Q: The target is a LysM domain-containing protein from Gammaproteobacteria, and the binder is a 64-residue minibinder.
Target sequence: MQNSNTSQQKISHIVKSGDTLWDIARKYKISTKQLAKWNGMAPGDMLHPGKTLVVWQESGVTSGVTKKLTYTVRNGDSLSLIASKFNVKVSDIGKWNSLNTKRYLQPGQKLKLYVDVTRLNASS
Starting binder: SPSPEEAAAIAEAMRIYLAHLPPEHRELFRRFWEDYKRRLGGKPAEQDIFLAMYDFNQKIAAAQ

Structure prediction before any mutation:
Amino acid sequence: MQNSNTSQQKISHIVKSGDTLWDIARKYKISTKQLAKWNGMAPGDMLHPGKTLVVWQESGVTSGVTKKLTYTVRNGDSLSLIASKFNVKVSDIGKWNSLNTKRYLQPGQKLKLYVDVTRLNASS
Amino acid sequence: SPSPEEAAAIAEAMRIYLAHLPPEHRELFRRFWEDYKRRLGGKPAEQDIFLAMYDFNQKIAAAQ
């Protein structure tokens, strides 16, 4: 069951004075309930300094880490090629940029993209 | 060399990406990115590290 398929990364976090489950969950961008569950705890349980918590993060799979990128169109680009490289939909590029997707891209044109850094080549 | 703003954006993207890579791929990506920058002539923009991440992910997938 825990045999990883390259989709999860185990992190050992050592609790420091003043840490809460909420602080740690926010640091690793996971839910407090999930962190507590992995460690046999309730979300409101007290943390003792020096305790080691197990944190599981998805690796090479979907995550919620989205970054705004201003992309400068290059020669040979198309909306479909850009969408493929950044794993987004052509319709989303149109929405983010208020574009009529029937229009041709010009080299040097700037596009706003909202890209999940961890999904740049996720399976289609 | 990139502007301070570009360098900061690249570093943030790198930090986020590496945190979600398997540990065994992290040093490989760092080396891949250094080579990628050299081919660009040493003036990367933020979009360039995203394109490098795409290329690296394709390379890793092909090696599986």
Every structure and effect discussed here is computed by a prediction model, not measured, and real binding may differ. If the binder carried Phe50Tyr + Tyr54Phe, would its binding to the target get stronger?

A: No, predicted binding would stay about the same, so the starting sequence remains the working design. Both positions are on the binder's third helix. Phe50 sits among the target's Leu69, Phe86, Val115, Val117 and Leu120, and Tyr50 keeps all of these except Val115. Residue 54 rests on the target's Lys85 as either Tyr or Phe. Asn57 of the binder loses its contact with the target's Asn121. Each substitution swaps one aromatic ring for another, which probably explains the small effect.

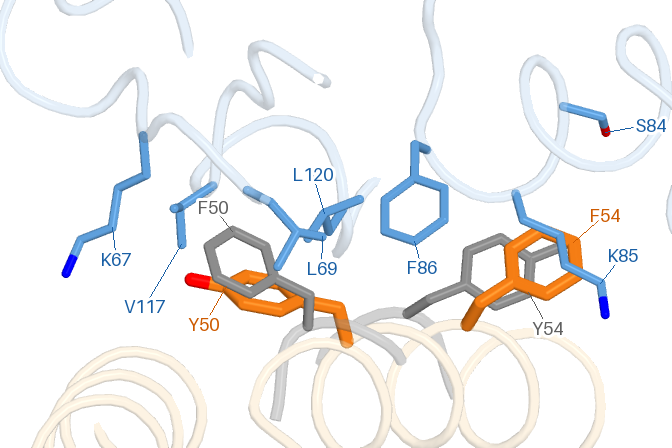
Binder substitutions Phe50Tyr and Tyr54Phe, with old side chains in gray, new ones in orange and target residues including Leu69, Lys85, Phe86 and Leu120 in blue. Dashes in these pictures mark polar contacts in a single prediction; some don't hold up in repeat predictions, and the text doesn't count them.

Q: What is the net effect on binding when the working design is altered to give the His20Gln + Ala61Tyr variant?

A: No net effect is predicted, and neither substitution is kept. His20, on the first helix, lies against the target's Thr118. Gln20 keeps that contact, and its side chain adds a hydrogen bond to the backbone of the target's Val117. Ala61, near the end of the third helix, has no steady contact, and Tyr61 only grazes the target's Lys37. The binder also shifts on the target, and the contacts don't show why the new hydrogen bond brings no predicted gain.

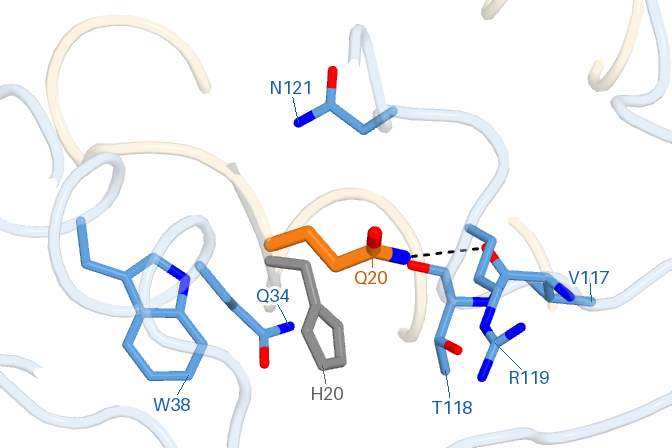
Binder substitution His20Gln near the target's Val117, Thr118 and Asn121, with the old binder laid onto the new pose.

Q: Does the binder bind the target better with Ala13Ile + His20Leu?

A: Yes, better, according to the prediction, and both substitutions enter the working design. They sit on the first helix. Ala13 makes slight contact with the target's Val117, and Ile13 lightly touches Lys67 as well. At position 20, Leu keeps the contact with Thr118 and adds one with Asn121. The likely reason is extra nonpolar surface at the edge of the interface, though the two changes arrive together and the pose shifts, so neither can be credited alone.

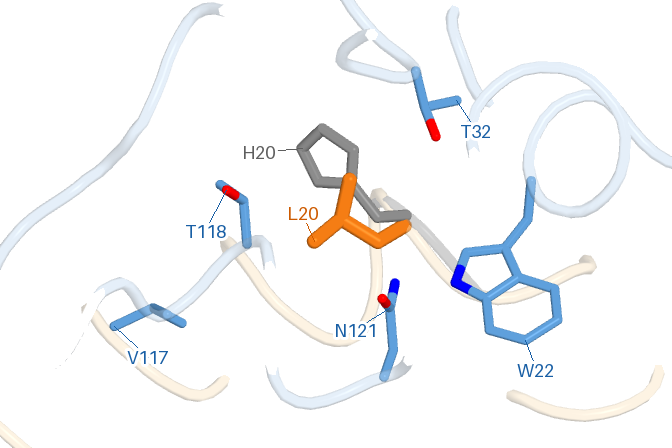
Binder substitution His20Leu beside the target's Val117, Thr118 and Asn121, with the old binder laid onto the new pose.

Q: Is Gln47Asn + Ala61Ser deleterious to binding of the target?

A: Yes, strongly deleterious by prediction, and the working design stays as it was. Gln47, on the third helix, packs against the target's Leu69 and Tyr71, and its side chain hydrogen-bonds to the backbone of Thr72. Ala61 has no steady contact. With both changed, the model no longer settles on a way to dock the binder, so there are no new contacts to compare. Asn has the same amide group as Gln on a shorter side chain, so it may fail to reach as far, but this candidate doesn't separate the two substitutions.

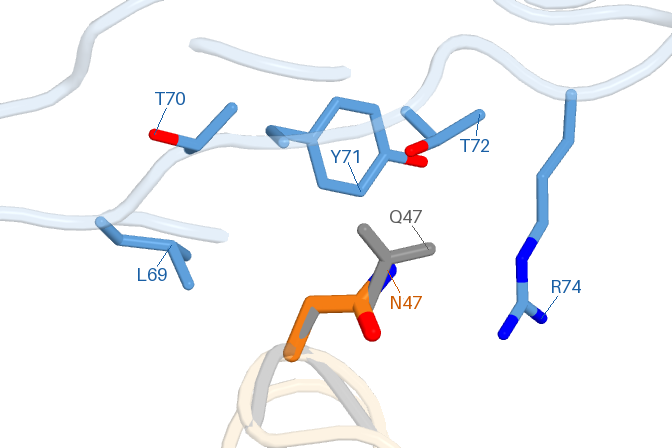
Binder substitution Gln47Asn near the target's Leu69, Tyr71 and Thr72, with the variant laid onto the earlier design's pose.

Q: If the binder carried Pro44Val + Phe50Tyr, would its binding to the target get stronger?

A: Yes, it is predicted to get stronger, and both substitutions are carried forward. Residue 44 is in the loop before the third helix and has no steady target contact as Pro or as Val. Tyr50 touches the same five target residues as Phe50: Leu69, Phe86, Val115, Val117 and Leu120. The pose shifts, but the contact list doesn't explain the gain. Phe50Tyr was roughly neutral alongside Tyr54Phe, so its own share here is uncertain.

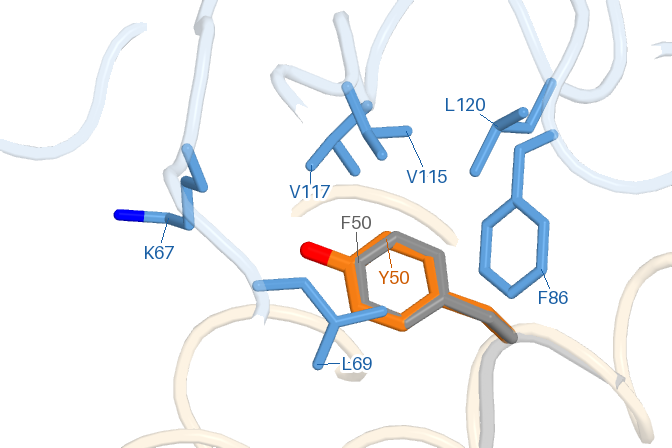
Binder substitution Phe50Tyr among the target's Leu69, Phe86, Val115, Val117 and Leu120, with the old binder laid onto the new pose.

Q: What is the net effect on binding when the working design is altered to give the Glu12Lys + Tyr17Arg + Leu51Ile + Tyr54Phe variant?

A: A large net loss in binding is predicted, so none of the four is kept. On the first helix, Glu12 lies close to the target's Lys67 and Tyr17 packs against Asn121. On the third, Leu51 contacts Tyr71, Arg74 and Phe86, while Tyr54 covers Lys85. The model finds no dependable docking for this candidate. Placing Lys12 near Lys67 would set two positive charges against each other, a plausible contributor, but four simultaneous changes can't be untangled.

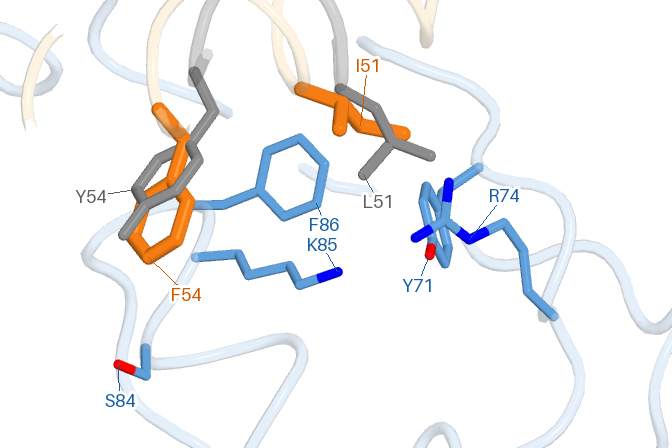
Binder substitutions Leu51Ile and Tyr54Phe near the target's Tyr71, Arg74, Lys85 and Phe86.

Q: Does the binder bind the target better with Ile13Leu + Tyr50Phe?

A: No, worse, by prediction, and the working design keeps Ile13 and Tyr50. Leu13 still packs on the target's Val117 and adds Lys67, while Phe50 retains all five of Tyr50's contacts. Elsewhere, the binder's Leu51 loses its contact with the target's Arg74 as the pose shifts. The side chains at 13 and 50 lose nothing themselves, so their contacts don't account for the decline, and either change could be responsible.

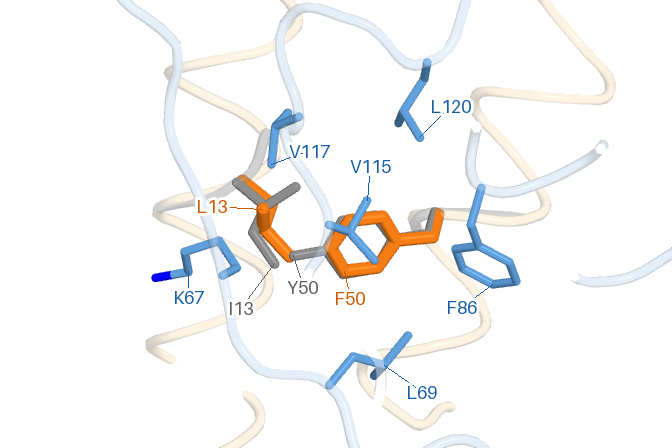
Binder substitutions Ile13Leu and Tyr50Phe near the target's Lys67, Leu69, Phe86, Val117 and Leu120, with the old binder laid onto the new pose.

Q: Is Ile16Val + Tyr50His deleterious to binding of the target?

A: Yes, the prediction is a large loss, and neither is adopted. Ile16, on the first helix, packs on the target's Val65 and Val117, but the smaller Val16 only brushes Val117. The change at 50 is broader: His50 keeps Phe86 and gives up Leu69, Val115, Val117 and Leu120. Tyr17 gains Leu120, while Asn57 loses Asn121. A smaller, more polar ring probably suits this greasy pocket poorly, although Ile16Val may also contribute.

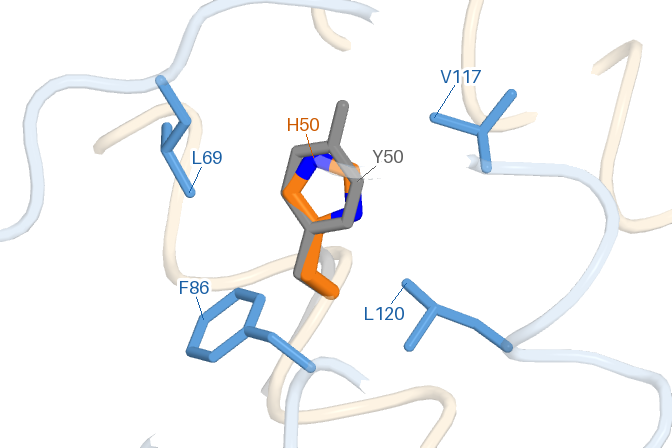
Binder substitution Tyr50His near the target's Leu69, Phe86, Val117 and Leu120, with the old binder laid onto the new pose.

Q: If the binder carried Glu12Lys + Ile16Leu, would its binding to the target get stronger?

A: No, it is predicted to weaken greatly, and the working design is unchanged. Glu12 sits near the target's Lys67, and Lys12 makes no steady contact at all, as might be expected when like charges repel. Leu16 keeps Val117 but loses Val65, and Asn57 again loses Asn121. The charge reversal is a reasonable suspect, but the pair doesn't isolate it from the change at 16.

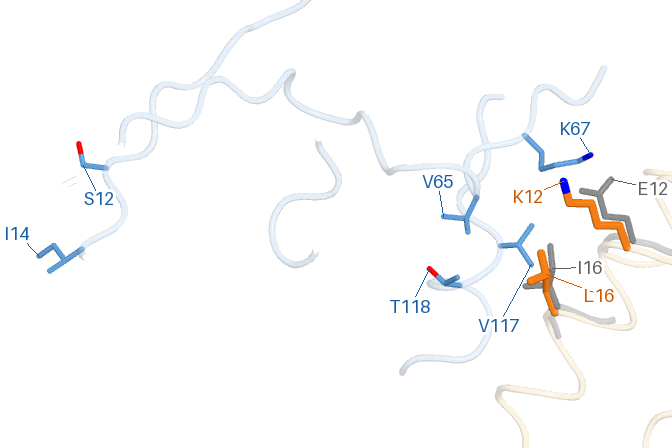
Binder substitutions Glu12Lys and Ile16Leu near the target's Val65, Lys67, Val117 and Thr118.

Q: What is the net effect on binding when the working design is altered to give the Ala19Ser + Gln47Tyr + Leu51Trp + Tyr54His variant?

A: A large net loss in binding is predicted, and all four are dropped. Ala19, on the first helix, has no steady contact, but the other three positions line the third helix's side of the interface. Gln47 reaches Leu69, Tyr71 and Thr72, Leu51 covers Tyr71, Arg74 and Phe86, and Tyr54 sits on Lys85. The model gives no trustworthy docking for the variant. Two much bulkier side chains at 47 and 51 may simply not fit, but no single change can be blamed.

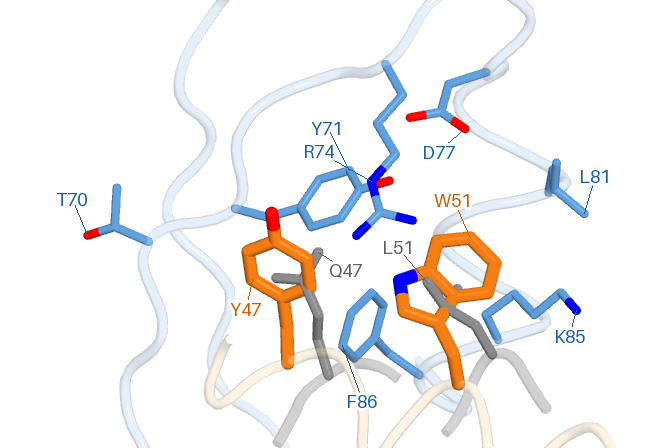
Binder substitutions Gln47Tyr and Leu51Trp near the target's Tyr71, Arg74, Lys85 and Phe86.

Q: Does the binder bind the target better with Lys43Asp + Ala45Leu?

A: No, about the same, by prediction, so neither is carried forward. Both positions are in the loop leading into the third helix, and neither original residue has a steady target contact. Asp43 gains none, and Leu45 just grazes the target's Arg74. Meanwhile the binder's Leu51 lets go of Arg74. Such marginal contacts fit a neutral result.

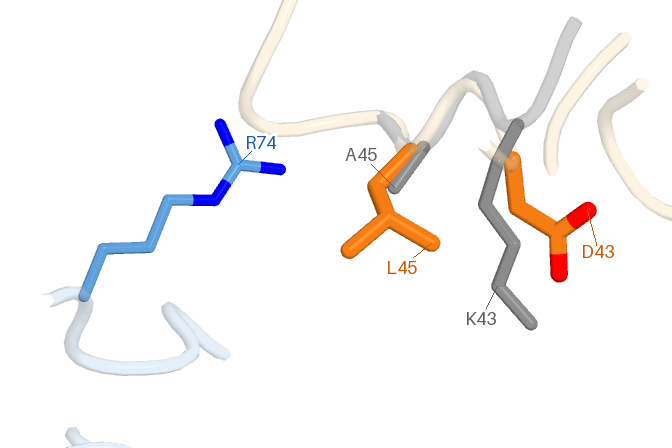
Binder substitutions Lys43Asp and Ala45Leu near the target's Arg74.

Q: Is Glu12Tyr + Gln47Leu + Tyr50Met + Leu51Asp deleterious to binding of the target?

A: Yes, severely so in the prediction, and the working design stands. Glu12 is near the target's Lys67, Gln47 hydrogen-bonds to the backbone of Thr72, Tyr50 fills the pocket around Leu69, Phe86, Val115, Val117 and Leu120, and Leu51 packs on Tyr71, Arg74 and Phe86. No reliable docked arrangement emerges once all four change. Asp51 would put a charge beside the aromatic Tyr71 and Phe86, a likely handicap, but its effect isn't isolated.

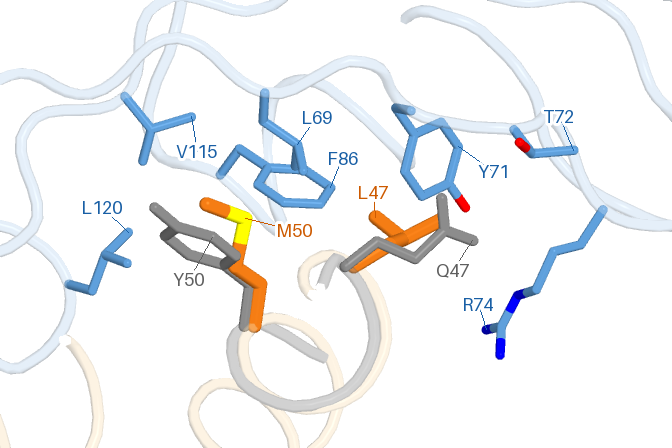
Binder substitutions Gln47Leu and Tyr50Met near the target's Leu69, Tyr71, Thr72, Phe86 and Leu120, with the variant laid onto the earlier design's pose.

Q: If the binder carried Glu6Asp + Phe32Tyr + Ala45Leu + Met53Ala, would its binding to the target get stronger?

A: Yes, stronger binding is predicted, and all four substitutions join the working design. Residues 6 and 32, on the first and second helices, have no steady target contact before or after. Leu45 lightly touches Thr72 and Arg74. Met53, on the third helix, packs on the target's Leu120, and Ala53 does not. As the pose shifts, the binder's Tyr17 and Leu20 take up Leu120 instead, and Leu20's backbone hydrogen-bonds to Asn121. Ile16 loses Val65, and Leu51 loses Tyr71 and Arg74. The smaller Ala53 may make room for this rearrangement, but the gain belongs to the set.

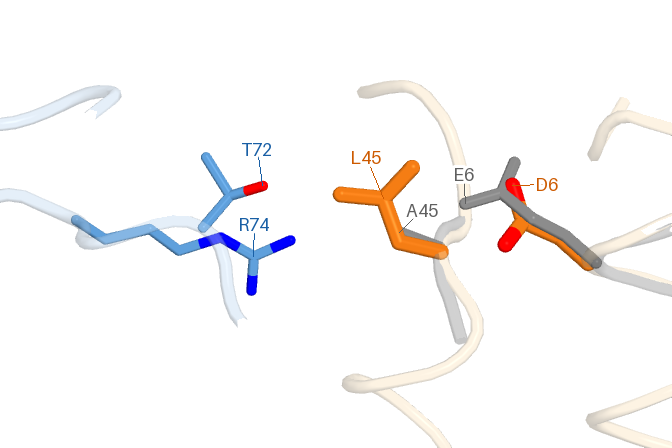
Binder substitutions Glu6Asp and Ala45Leu, with the target's Thr72 and Arg74 and the old binder laid onto the new pose.

Q: What is the net effect on binding when the working design is altered to give the Tyr17Phe + Leu20Asn variant?

A: A net loss in binding is predicted, and both are left out. Phe17 keeps Tyr17's contacts with the target's Leu120 and Asn121. Asn20 holds on to Thr118 and the backbone hydrogen bond to Asn121, but its side chain no longer packs on Leu120 or Asn121. Replacing nonpolar Leu with polar Asn beside Leu120 is the likelier cause, though the loss of Tyr17's hydroxyl can't be excluded.

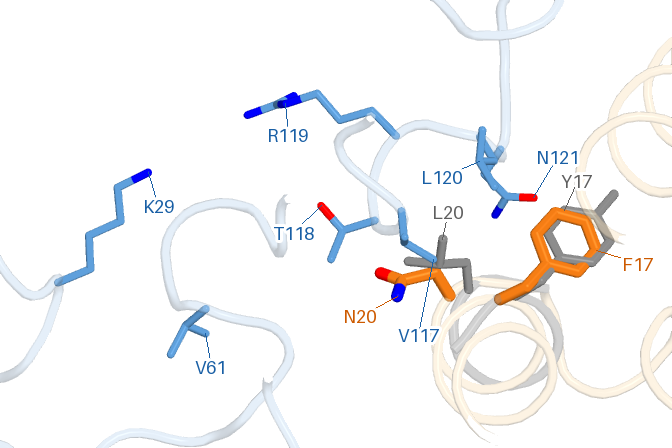
Binder substitutions Tyr17Phe and Leu20Asn near the target's Val117, Thr118, Leu120 and Asn121.

Q: Does the binder bind the target better with Arg15Leu + Tyr17Ile + Asp48Trp + Asn57Ser?

A: No, far worse, by prediction, and none is retained. Arg15 has no steady contact, and neither does Leu15. Ile17 loses both Leu120 and Asn121. On the third helix, Asp48 forms a salt bridge with the target's Arg74, which Trp48 replaces with packing alone. Asn57's side chain hydrogen-bonds to the backbone of Leu120 and packs on Asn121, while the shorter Ser57 only skims Asn121 and Ala122. Leu20 also loses Leu120 and its backbone hydrogen bond. Several losses coincide, so the damage can't be apportioned.

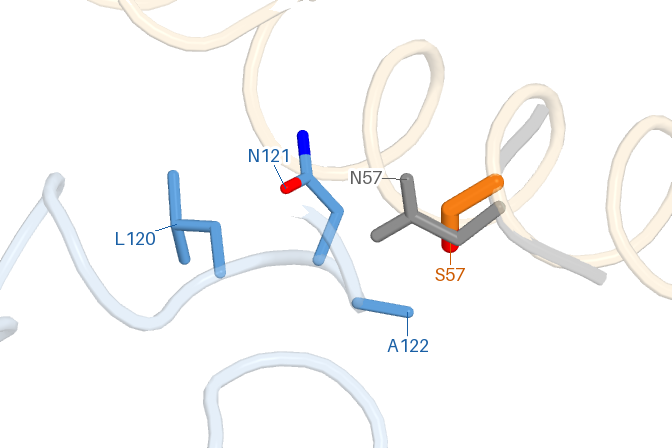
Binder substitution Asn57Ser near the target's Leu120, Asn121 and Ala122.

Q: Is Ala19Gly + Leu51Ser deleterious to binding of the target?

A: Yes, the predicted loss is large, and the working design keeps Ala19 and Leu51. Residue 19 has no steady target contact either way. Leu51 packs on the target's Lys85 and Phe86, whereas Ser51 hydrogen-bonds to Lys85 and stays against it but gives up Phe86. Gains elsewhere, including a salt bridge from Glu46 to Lys67, don't rescue the prediction. Losing nonpolar surface next to Phe86 is the probable reason, although Gly19 might also loosen the first helix.

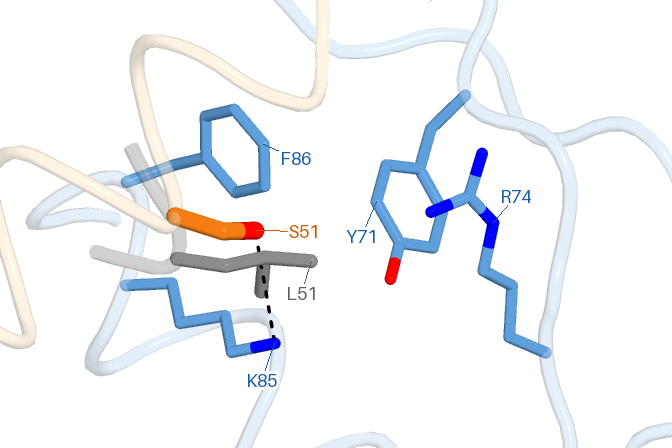
Binder substitution Leu51Ser near the target's Tyr71, Arg74, Lys85 and Phe86.

Q: Which design is the overall best, and how does it differ from the start?

A: It is the working design left standing after Ala19Gly + Leu51Ser. It carries Glu6Asp, Ala13Ile, His20Leu, Phe32Tyr, Pro44Val, Ala45Leu, Phe50Tyr and Met53Ala, and its predicted binding is far stronger than that of the starting binder.
Final binder: SPSPEDAAAIAEIMRIYLALLPPEHRELFRRYWEDYKRRLGGKVLEQDIYLAAYDFNQKIAAAQ

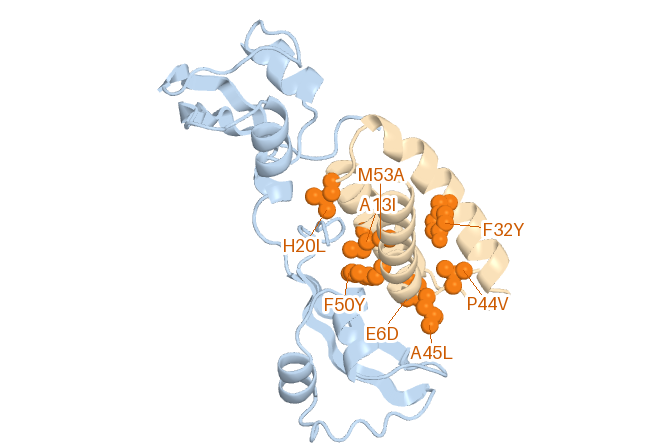
The whole final complex, with the target in pale blue, the binder in pale orange and the side chains that differ from the start as orange spheres.

Q: What does this target want from a binder?

A: The predictions favor a nonpolar center with polar and charged contacts around it. At the center is position 50, which meets Leu69, Phe86, Val115, Val117 and Leu120 and calls for a large aromatic residue. Tyr appears in the best design and Phe is close behind, while the candidates with His or Met fare far worse. Beside it, Leu51 supplies nonpolar cover for Phe86, and every candidate that replaces it, with Ile, Trp, Asp or Ser, is predicted to do much worse, always in company with other changes.

On the first helix, Ile16 faces Val117, and the pairs containing Val or Leu there both lose heavily. Leu20 suits Thr118, Leu120 and Asn121 better than Asn seems to, and Tyr17 adds contacts with Leu120 and Asn121.

Around this center, Gln47 is worth keeping for its reach to the backbone of Thr72, as is Asn57 for its hydrogen bond to the backbone of Leu120. Acidic residues suit the target's positive ones: Glu12 pairs with Lys67 and Asp48 with Arg74. What to avoid, on these predictions, is Lys at 12, polar or charged residues at 50 and 51, and shortened side chains at 47 and 57. Most of these warnings come from combined substitutions, so they are leads to test singly rather than settled rules.